Q: The target is a DUF2695 domain-containing protein from Mycobacterium: MATSSDKERRKQLRDAYKQAEREAGPKLTRIDYEQLEDLLDYLEEQFDEEPCDHSARHAQRWAESRHIAWAGLAPELQEFGGYCDCEIVMNVVPEEVFG

The starting nanobody, numbered sequentially, is: AVQLQASGGGFVQPGGSLRLSCAASGFTSGVGPMGWFRQAPGKEREFVSAISNRGGLTYYADSVKGRFTISRDNSKNTVYLQMNSLRAEDTATYYCARGTFSISGDTYTLLSGGVWGQGTQVTVSS

In silico complex, binder last:
Amino acid sequence: MATSSDKERRKQLRDAYKQAEREAGPKLTRIDYEQLEDLLDYLEEQFDEEPCDHSARHAQRWAESRHIAWAGLAPELQEFGGYCDCEIVMNVVPEEVFG
Amino acid sequence: AVQLQASGGGFVQPGGSLRLSCAASGFTSGVGPMGWFRQAPGKEREFVSAISNRGGLTYYADSVKGRFTISRDNSKNTVYLQMNSLRAEDTATYYCARGTFSISGDTYTLLSGGVWGQGTQVTVSS
Repeated sequence: MATSSDKERRKQLRDAYKQAEREAGPKLTRIDYEQLEDLLDYLEEQFDEEPCDHSARHAQRWAESRHIAWAGLAPELQEFGGYCDCEIVMNVVPEEVFG
Repeated sequence: AVQLQASGGGFVQPGGSLRLSCAASGFTSGVGPMGWFRQAPGKEREFVSAISNRGGLTYYADSVKGRFTISRDNSKNTVYLQMNSLRAEDTATYYCARGTFSISGDTYTLLSGGVWGQGTQVTVSS
């Protein structure tokens, strides 16, 4: 039969589950904070010359030049809302990603 | 809690200028990218301008290009919209917002879950 300690234990388990769910948000594992800042610097320089064409071609070029597998990096950026070069710059904020 | 406060609206004549400010507070990891949107009575809210977290990338709706300039001062957690050569069709409530931007062609929308400031009224009339 349920007791007050049983009710508290169930609450503790539910609270732990909710905390883990909040902490299970997207992760960026293929590059670190400094590499992400380098990527953002690189992309911003490209936009000084031409508007975004709504592809990720510059981010892909950056990754390849640093010997980072684009196939692994692209899905992680997309989890943060970075589907194209513009969206990467606008949405993938290092302090929020790694913070 | 994250809060945004838009200010600087007012009444101006056509051809006039205004500068809007959006001050941000309550952020734990920096302010992030910011956008300006506007809504005239009876119309849907529309994108005006956006600026990246670091300020290196700016966007403008076609209707305001060349007349409006977005900028930011991250030491004050504030984004600005300088509005020059104002026209009657610029009359609207202007809102600043922060969140995840969806960019499709020249169309910018803020995905659900974003933070919106209270609006500031801009009225352009003779």

All structures and binding changes here are predictions, not measurements. How does the binder fare with N53D+R54Q in CDR2?

A: It ranks worse than the start, which remains the incumbent. R54 forms a salt bridge with target D41, hydrogen-bonds to target E37's backbone and rests against target L40; glutamine holds none of these. D53 settles against target V93. Shedding positive charge and adding negative charge probably suits this acidic surface poorly.

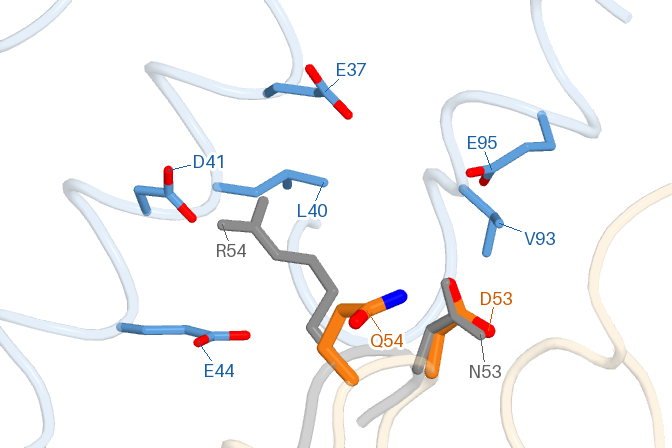
N53D+R54Q near target E37, L40, D41 and V93, with old side chains gray, new ones orange and target residues blue. Dashes in these pictures mark polar contacts in a single prediction; the text counts only contacts that most of the models share.

Q: What about S52N+I103Y, in CDR2 and CDR3?

A: The modelled interface improves, and this candidate becomes the incumbent. Where serine only grazes the target, the longer N52 hydrogen-bonds to target E44 and the V89 backbone, and lies against target V89 and M90. Y103 keeps a backbone hydrogen bond to target E87 but trades packing against target C86, E87 and M90 for target H54. Neither substitution can take the credit alone.

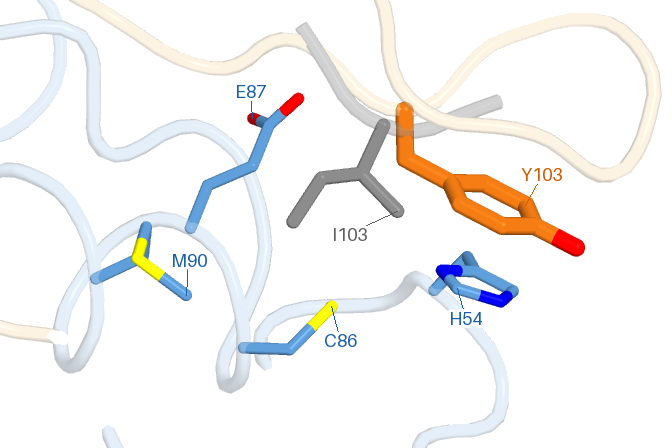
I103Y beside target H54, C86, E87 and M90.

Q: And V31I+Y103F?

A: It ranks about level, so the incumbent stays. CDR1 residue 31 goes from brushing target E96 to no lasting contact. F103 still meets target H54 and bonds through its backbone to target E87, suggesting that the tyrosine hydroxyl adds little.

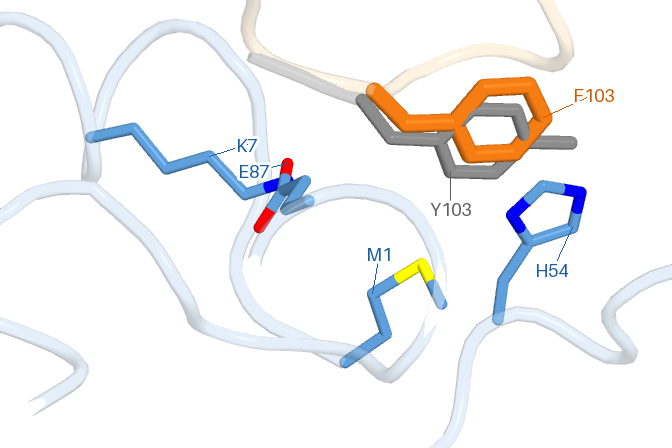
Y103F near target H54 and E87, with the old binder overlaid on the new pose.

Q: What does T100H do in CDR3?

A: It is predicted to be damaging and is dropped. Histidine retains threonine's contact with target N91 and adds both packing against target F80 and a hydrogen bond to its backbone. These contacts do not explain the decline.

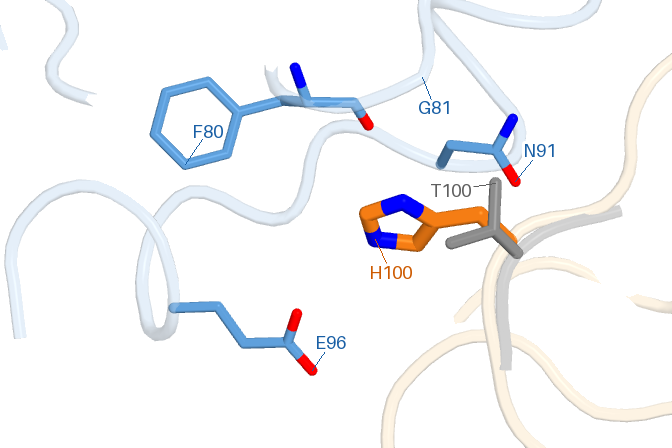
T100H among target F80, G81, N91 and E96.

Q: How does G56T in CDR2 compare?

A: It scores above the incumbent and is carried forward. Glycine hardly reaches target E44, whereas threonine rests against it and hydrogen-bonds to it, while binder N52 gives up its own bond there. A small hydroxyl-bearing side chain seems well placed for this carboxylate.

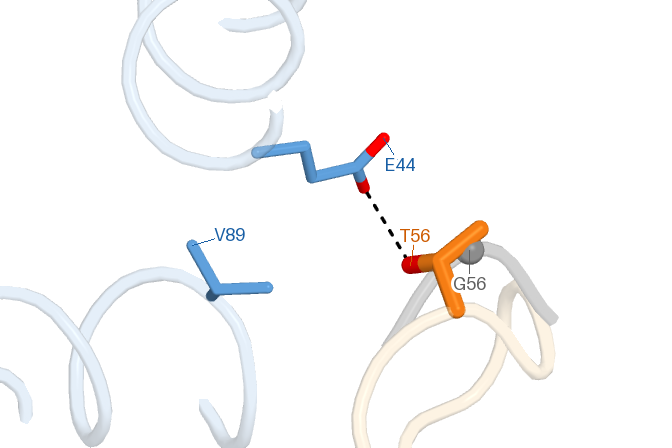
G56T beside target E44 and V89.

Q: And F101Y in CDR3?

A: The substitution is predicted to be tolerated, without displacing the incumbent. Packing against target M90 disappears, but the hydrogen bond to target N91 survives, plausibly because it uses the binder's backbone.

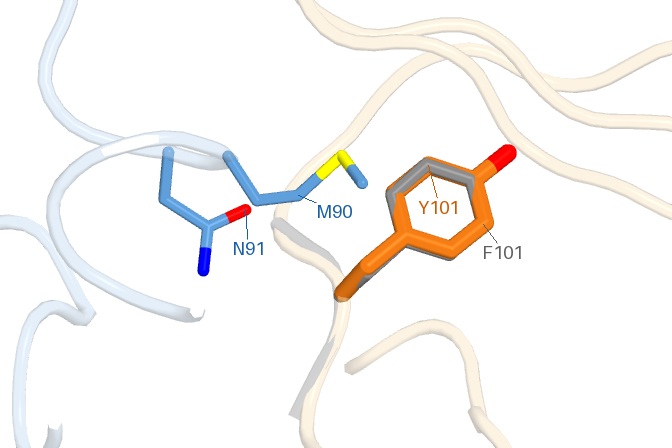
F101Y beside target M90 and N91.

Q: What happens with Y103I+Y108L, both in CDR3?

A: This candidate is superior by the score and takes over. Restored I103 leaves target H54 for target C86, E87 and M90, keeping its backbone bond. Residue 108 shifts from skimming target H54 and C86 to skimming target M90, and binder Y59 loses target C86. A branched aliphatic side chain may fit this patch better than a ring, though neither substitution is isolated.

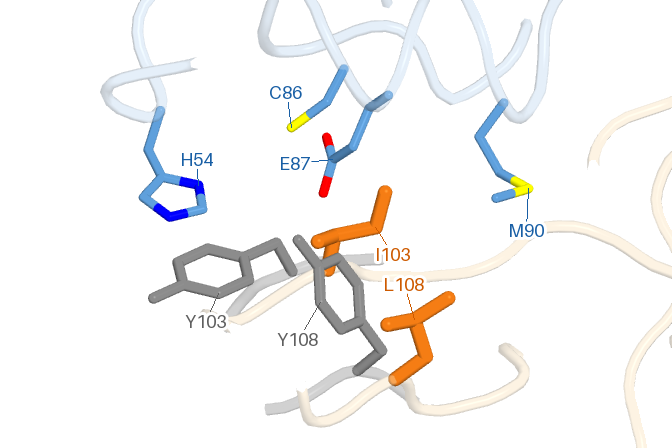
Y103I+Y108L near target H54, C86, E87 and M90.

Q: How about P33A in CDR1?

A: The ranking is essentially unchanged, and proline stays. Alanine touches target M90 just as proline does, and binder G32 gains a backbone hydrogen bond to target E96. A small nonpolar residue appears sufficient.

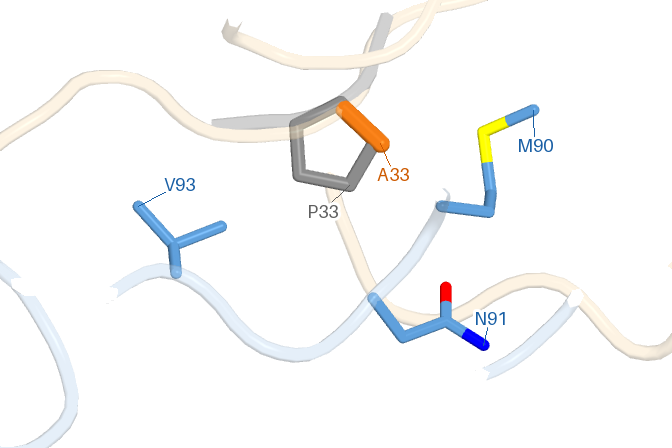
P33A near target M90, N91 and V93.

Q: And L57I+L108R?

A: It scores below the incumbent. In CDR2, I57 keeps target V89 but exchanges target C86 and M90 for F47. R108 loses leucine's faint touch on target M90 and finds no stable partner. Binder S104 gains contacts with target H54 and E87, but an unpaired charge near a nonpolar patch may outweigh them.

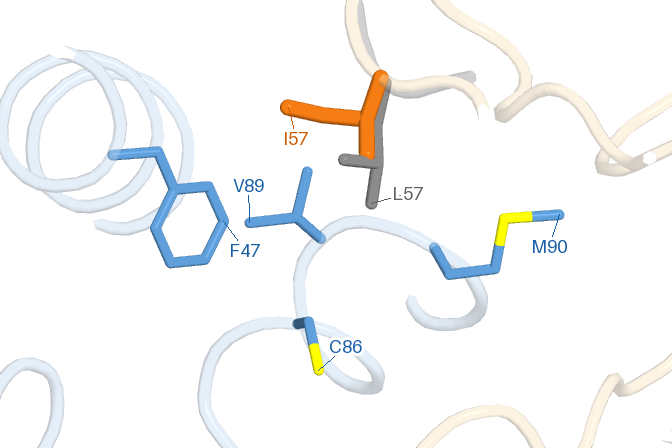
L57I among target F47, C86, V89 and M90.

Q: What comes of N52V+I103L?

A: The modelled interface deteriorates sharply. Valine still lies against target V89 and M90, but its side chain cannot hydrogen-bond to the V89 backbone. L103 keeps target C86 and gains target H54, yet no longer nestles against target E87 and M90. Binder L57 also loses target C86 and M90, and binder T100 loses target N91. The missing bond and looser central packing could both contribute.

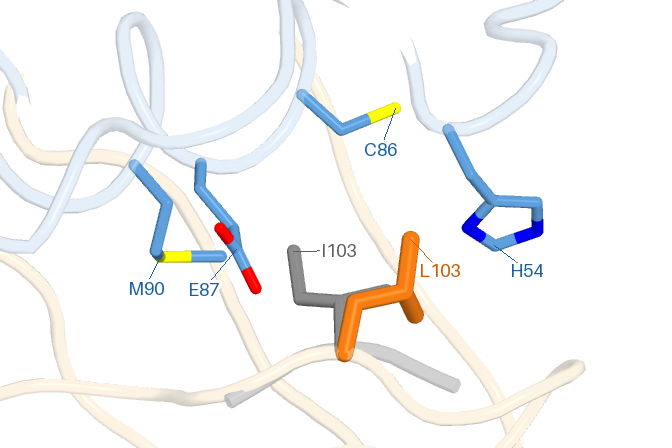
I103L beside target H54, C86, E87 and M90.

Q: Where does S29K+R98K rank?

A: About even with the incumbent, which is retained. CDR1 residue 29 moves from target E95 to E96, while CDR3 residue 98 loses its salt bridge to that same E96. The effects may offset each other, or both may be small.

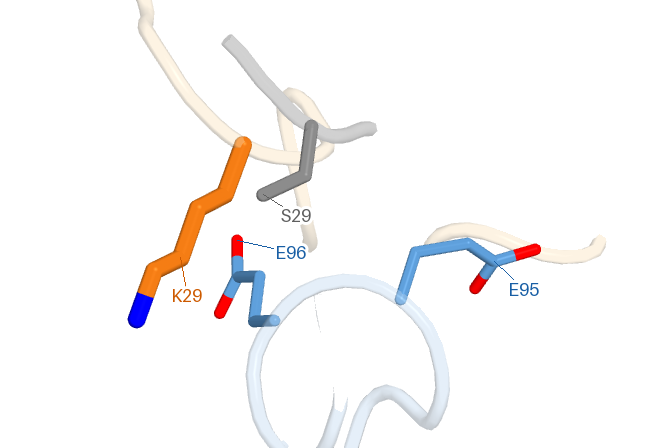
S29K beside target E95 and E96.

Q: And G30H+P33M in CDR1?

A: It ranks far worse. H30 firms up glycine's marginal contact with target E96, and M33 still reaches target M90. However, binder L57 and F101 both lose M90, even as binder L108 gains it, and binder N52 loses packing against target V89. The longer methionine may crowd its neighbours.

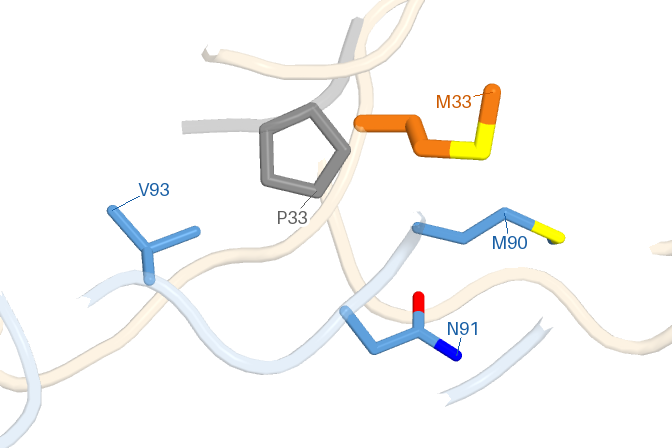
P33M near target M90, N91 and V93.

Q: How does L57I+G105P do?

A: It scores much the same and is not adopted. I57 again gives up target C86 and M90, here contacting target E44, F47 and V89. In CDR3, P105 leans on target H54, which glycine scarcely reaches. Isoleucine at 57 can therefore be accommodated, at least in this pairing.

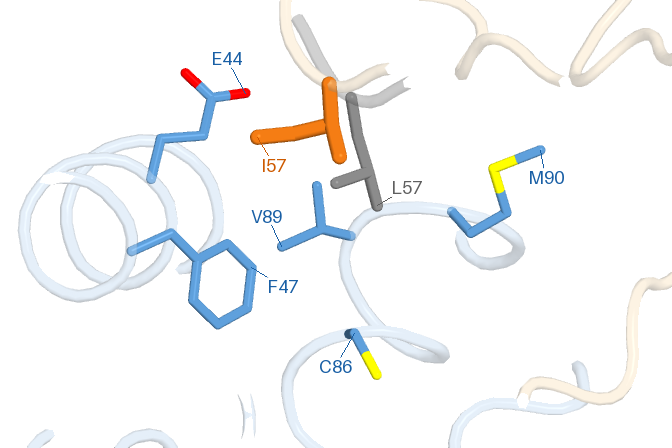
L57I among target E44, F47, C86, V89 and M90.

Q: What about G32Y+P33I?

A: This CDR1 pair is inferior by the score. Y32 meets target E96 more fully than glycine does, but I33 loses proline's contact with target M90. Added bulk may keep this loop from seating properly.

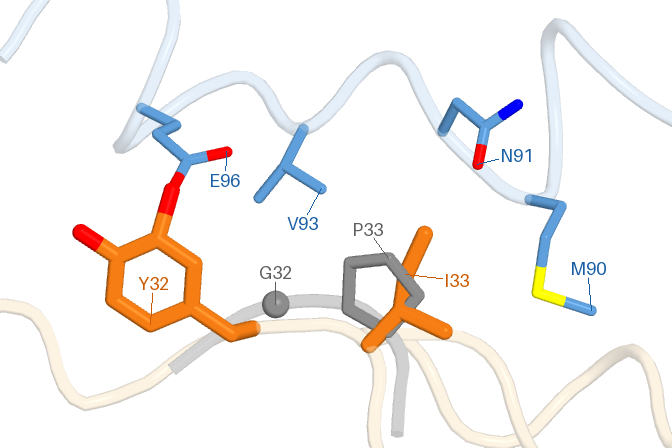
G32Y+P33I near target M90, N91, V93 and E96.

Q: And R98K+T100N in CDR3?

A: The pair is predicted to be tolerated, and the incumbent holds. This time lysine preserves the salt bridge to target E96. N100 keeps target N91 and adds a hydrogen bond to target F80's backbone. As with histidine, that extra bond comes with no gain in rank.

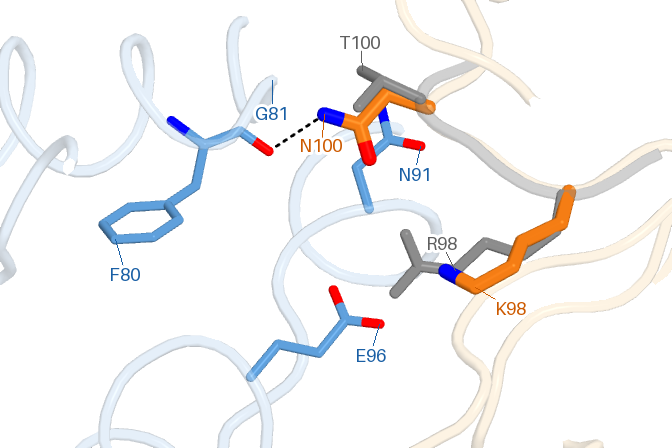
R98K+T100N among target F80, G81, N91 and E96.

Q: What does V31I+S104D change?

A: Very little in the ranking, so it is not kept. Residue 31 only brushes target E96 either way, and CDR3 residue 104 goes from no steady contact to grazing target H54. Both side chains seem peripheral.

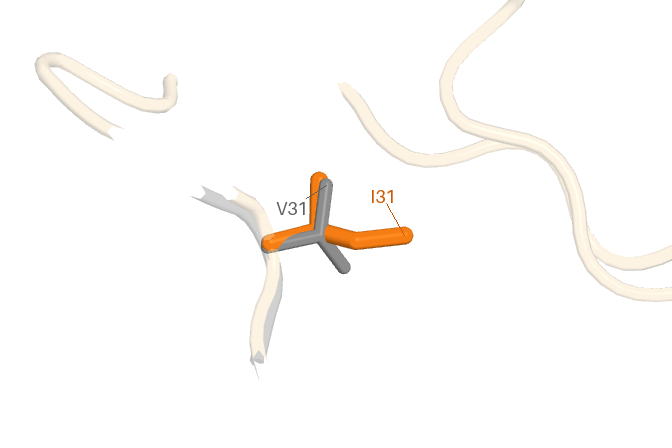
V31I, with no target residue near enough to draw.

Q: How does N53G+T56G fare in CDR2?

A: The modelled interface deteriorates. Removing these side chains costs the contact with target V93 at position 53, and the packing and hydrogen bond with target E44 at 56. New CDR1 contacts with target E95 and E96 apparently do not compensate. This agrees with the earlier gain from G56T alone.

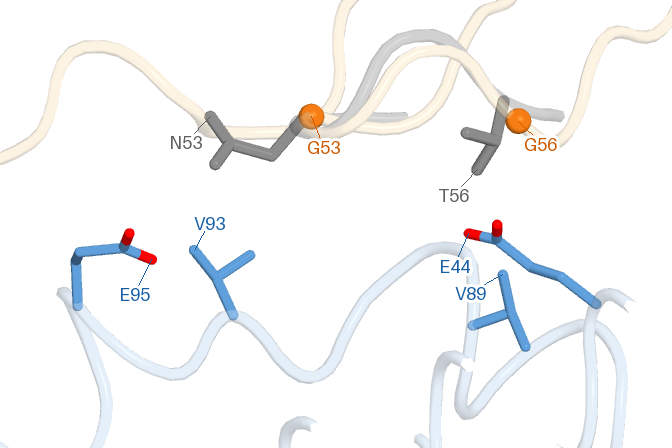
N53G+T56G near target E44, V89, V93 and E95.

Q: And G32N+N52R?

A: It scores far below the incumbent. N32 closes in on target E96. R52 keeps the bond to target V89's backbone and forms a salt bridge with target E44, but loses target M90. Meanwhile, binder R54 abandons target L40, D41 and E44 for salt bridges with target E37 and E95. A second long cation may upset the existing charge network, even on an acidic surface.

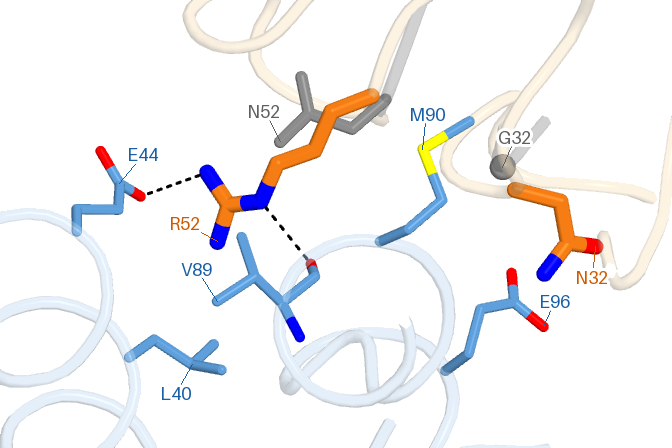
G32N+N52R near target L40, E44, V89, M90 and E96, with the old binder overlaid on the new pose.

Q: Which candidate ranks highest overall?

A: The one carrying S52N+G56T+Y108L, with position 103 back at isoleucine. It ranks far better than the start, and its interface is predicted with confidence: AVQLQASGGGFVQPGGSLRLSCAASGFTSGVGPMGWFRQAPGKEREFVSAINNRGTLTYYADSVKGRFTISRDNSKNTVYLQMNSLRAEDTATYYCARGTFSISGDTLTLLSGGVWGQGTQVTVSS

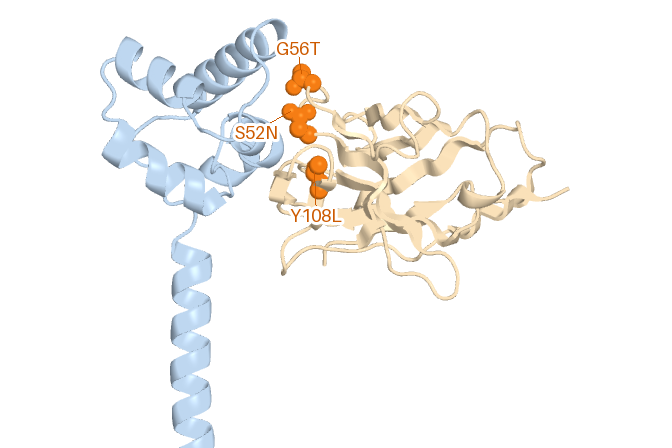
The whole final complex, with the target pale blue, the binder pale orange and side chains that differ from the start as orange spheres.

Q: What does this target want from a binder?

A: The predictions favor close nonpolar packing around target C86, V89 and M90, supplied by binder P33, L57, Y59, F101 and I103. Position 33 does best small, as proline or alanine, while 101 accepts phenylalanine or tyrosine. The backbones of binder 101 and 103 add hydrogen bonds to target N91 and E87, respectively.

Around that patch, they favor compact polar side chains: asparagine at 52 to bond with target V89's backbone, and threonine at 56 for target E44, the only gain traced to a single substitution. Threonine or asparagine serves at 100, against target N91. Positive charge fits at binder R54, facing target D41 and E44, and at 98, where arginine or lysine can pair with target E96.

They disfavor histidine at 100 and, on the evidence of paired substitutions, bulk at 33, valine or arginine at 52, arginine at 108 and loss of R54. Extra contacts at the rim seem a poor exchange for disturbed packing around target M90.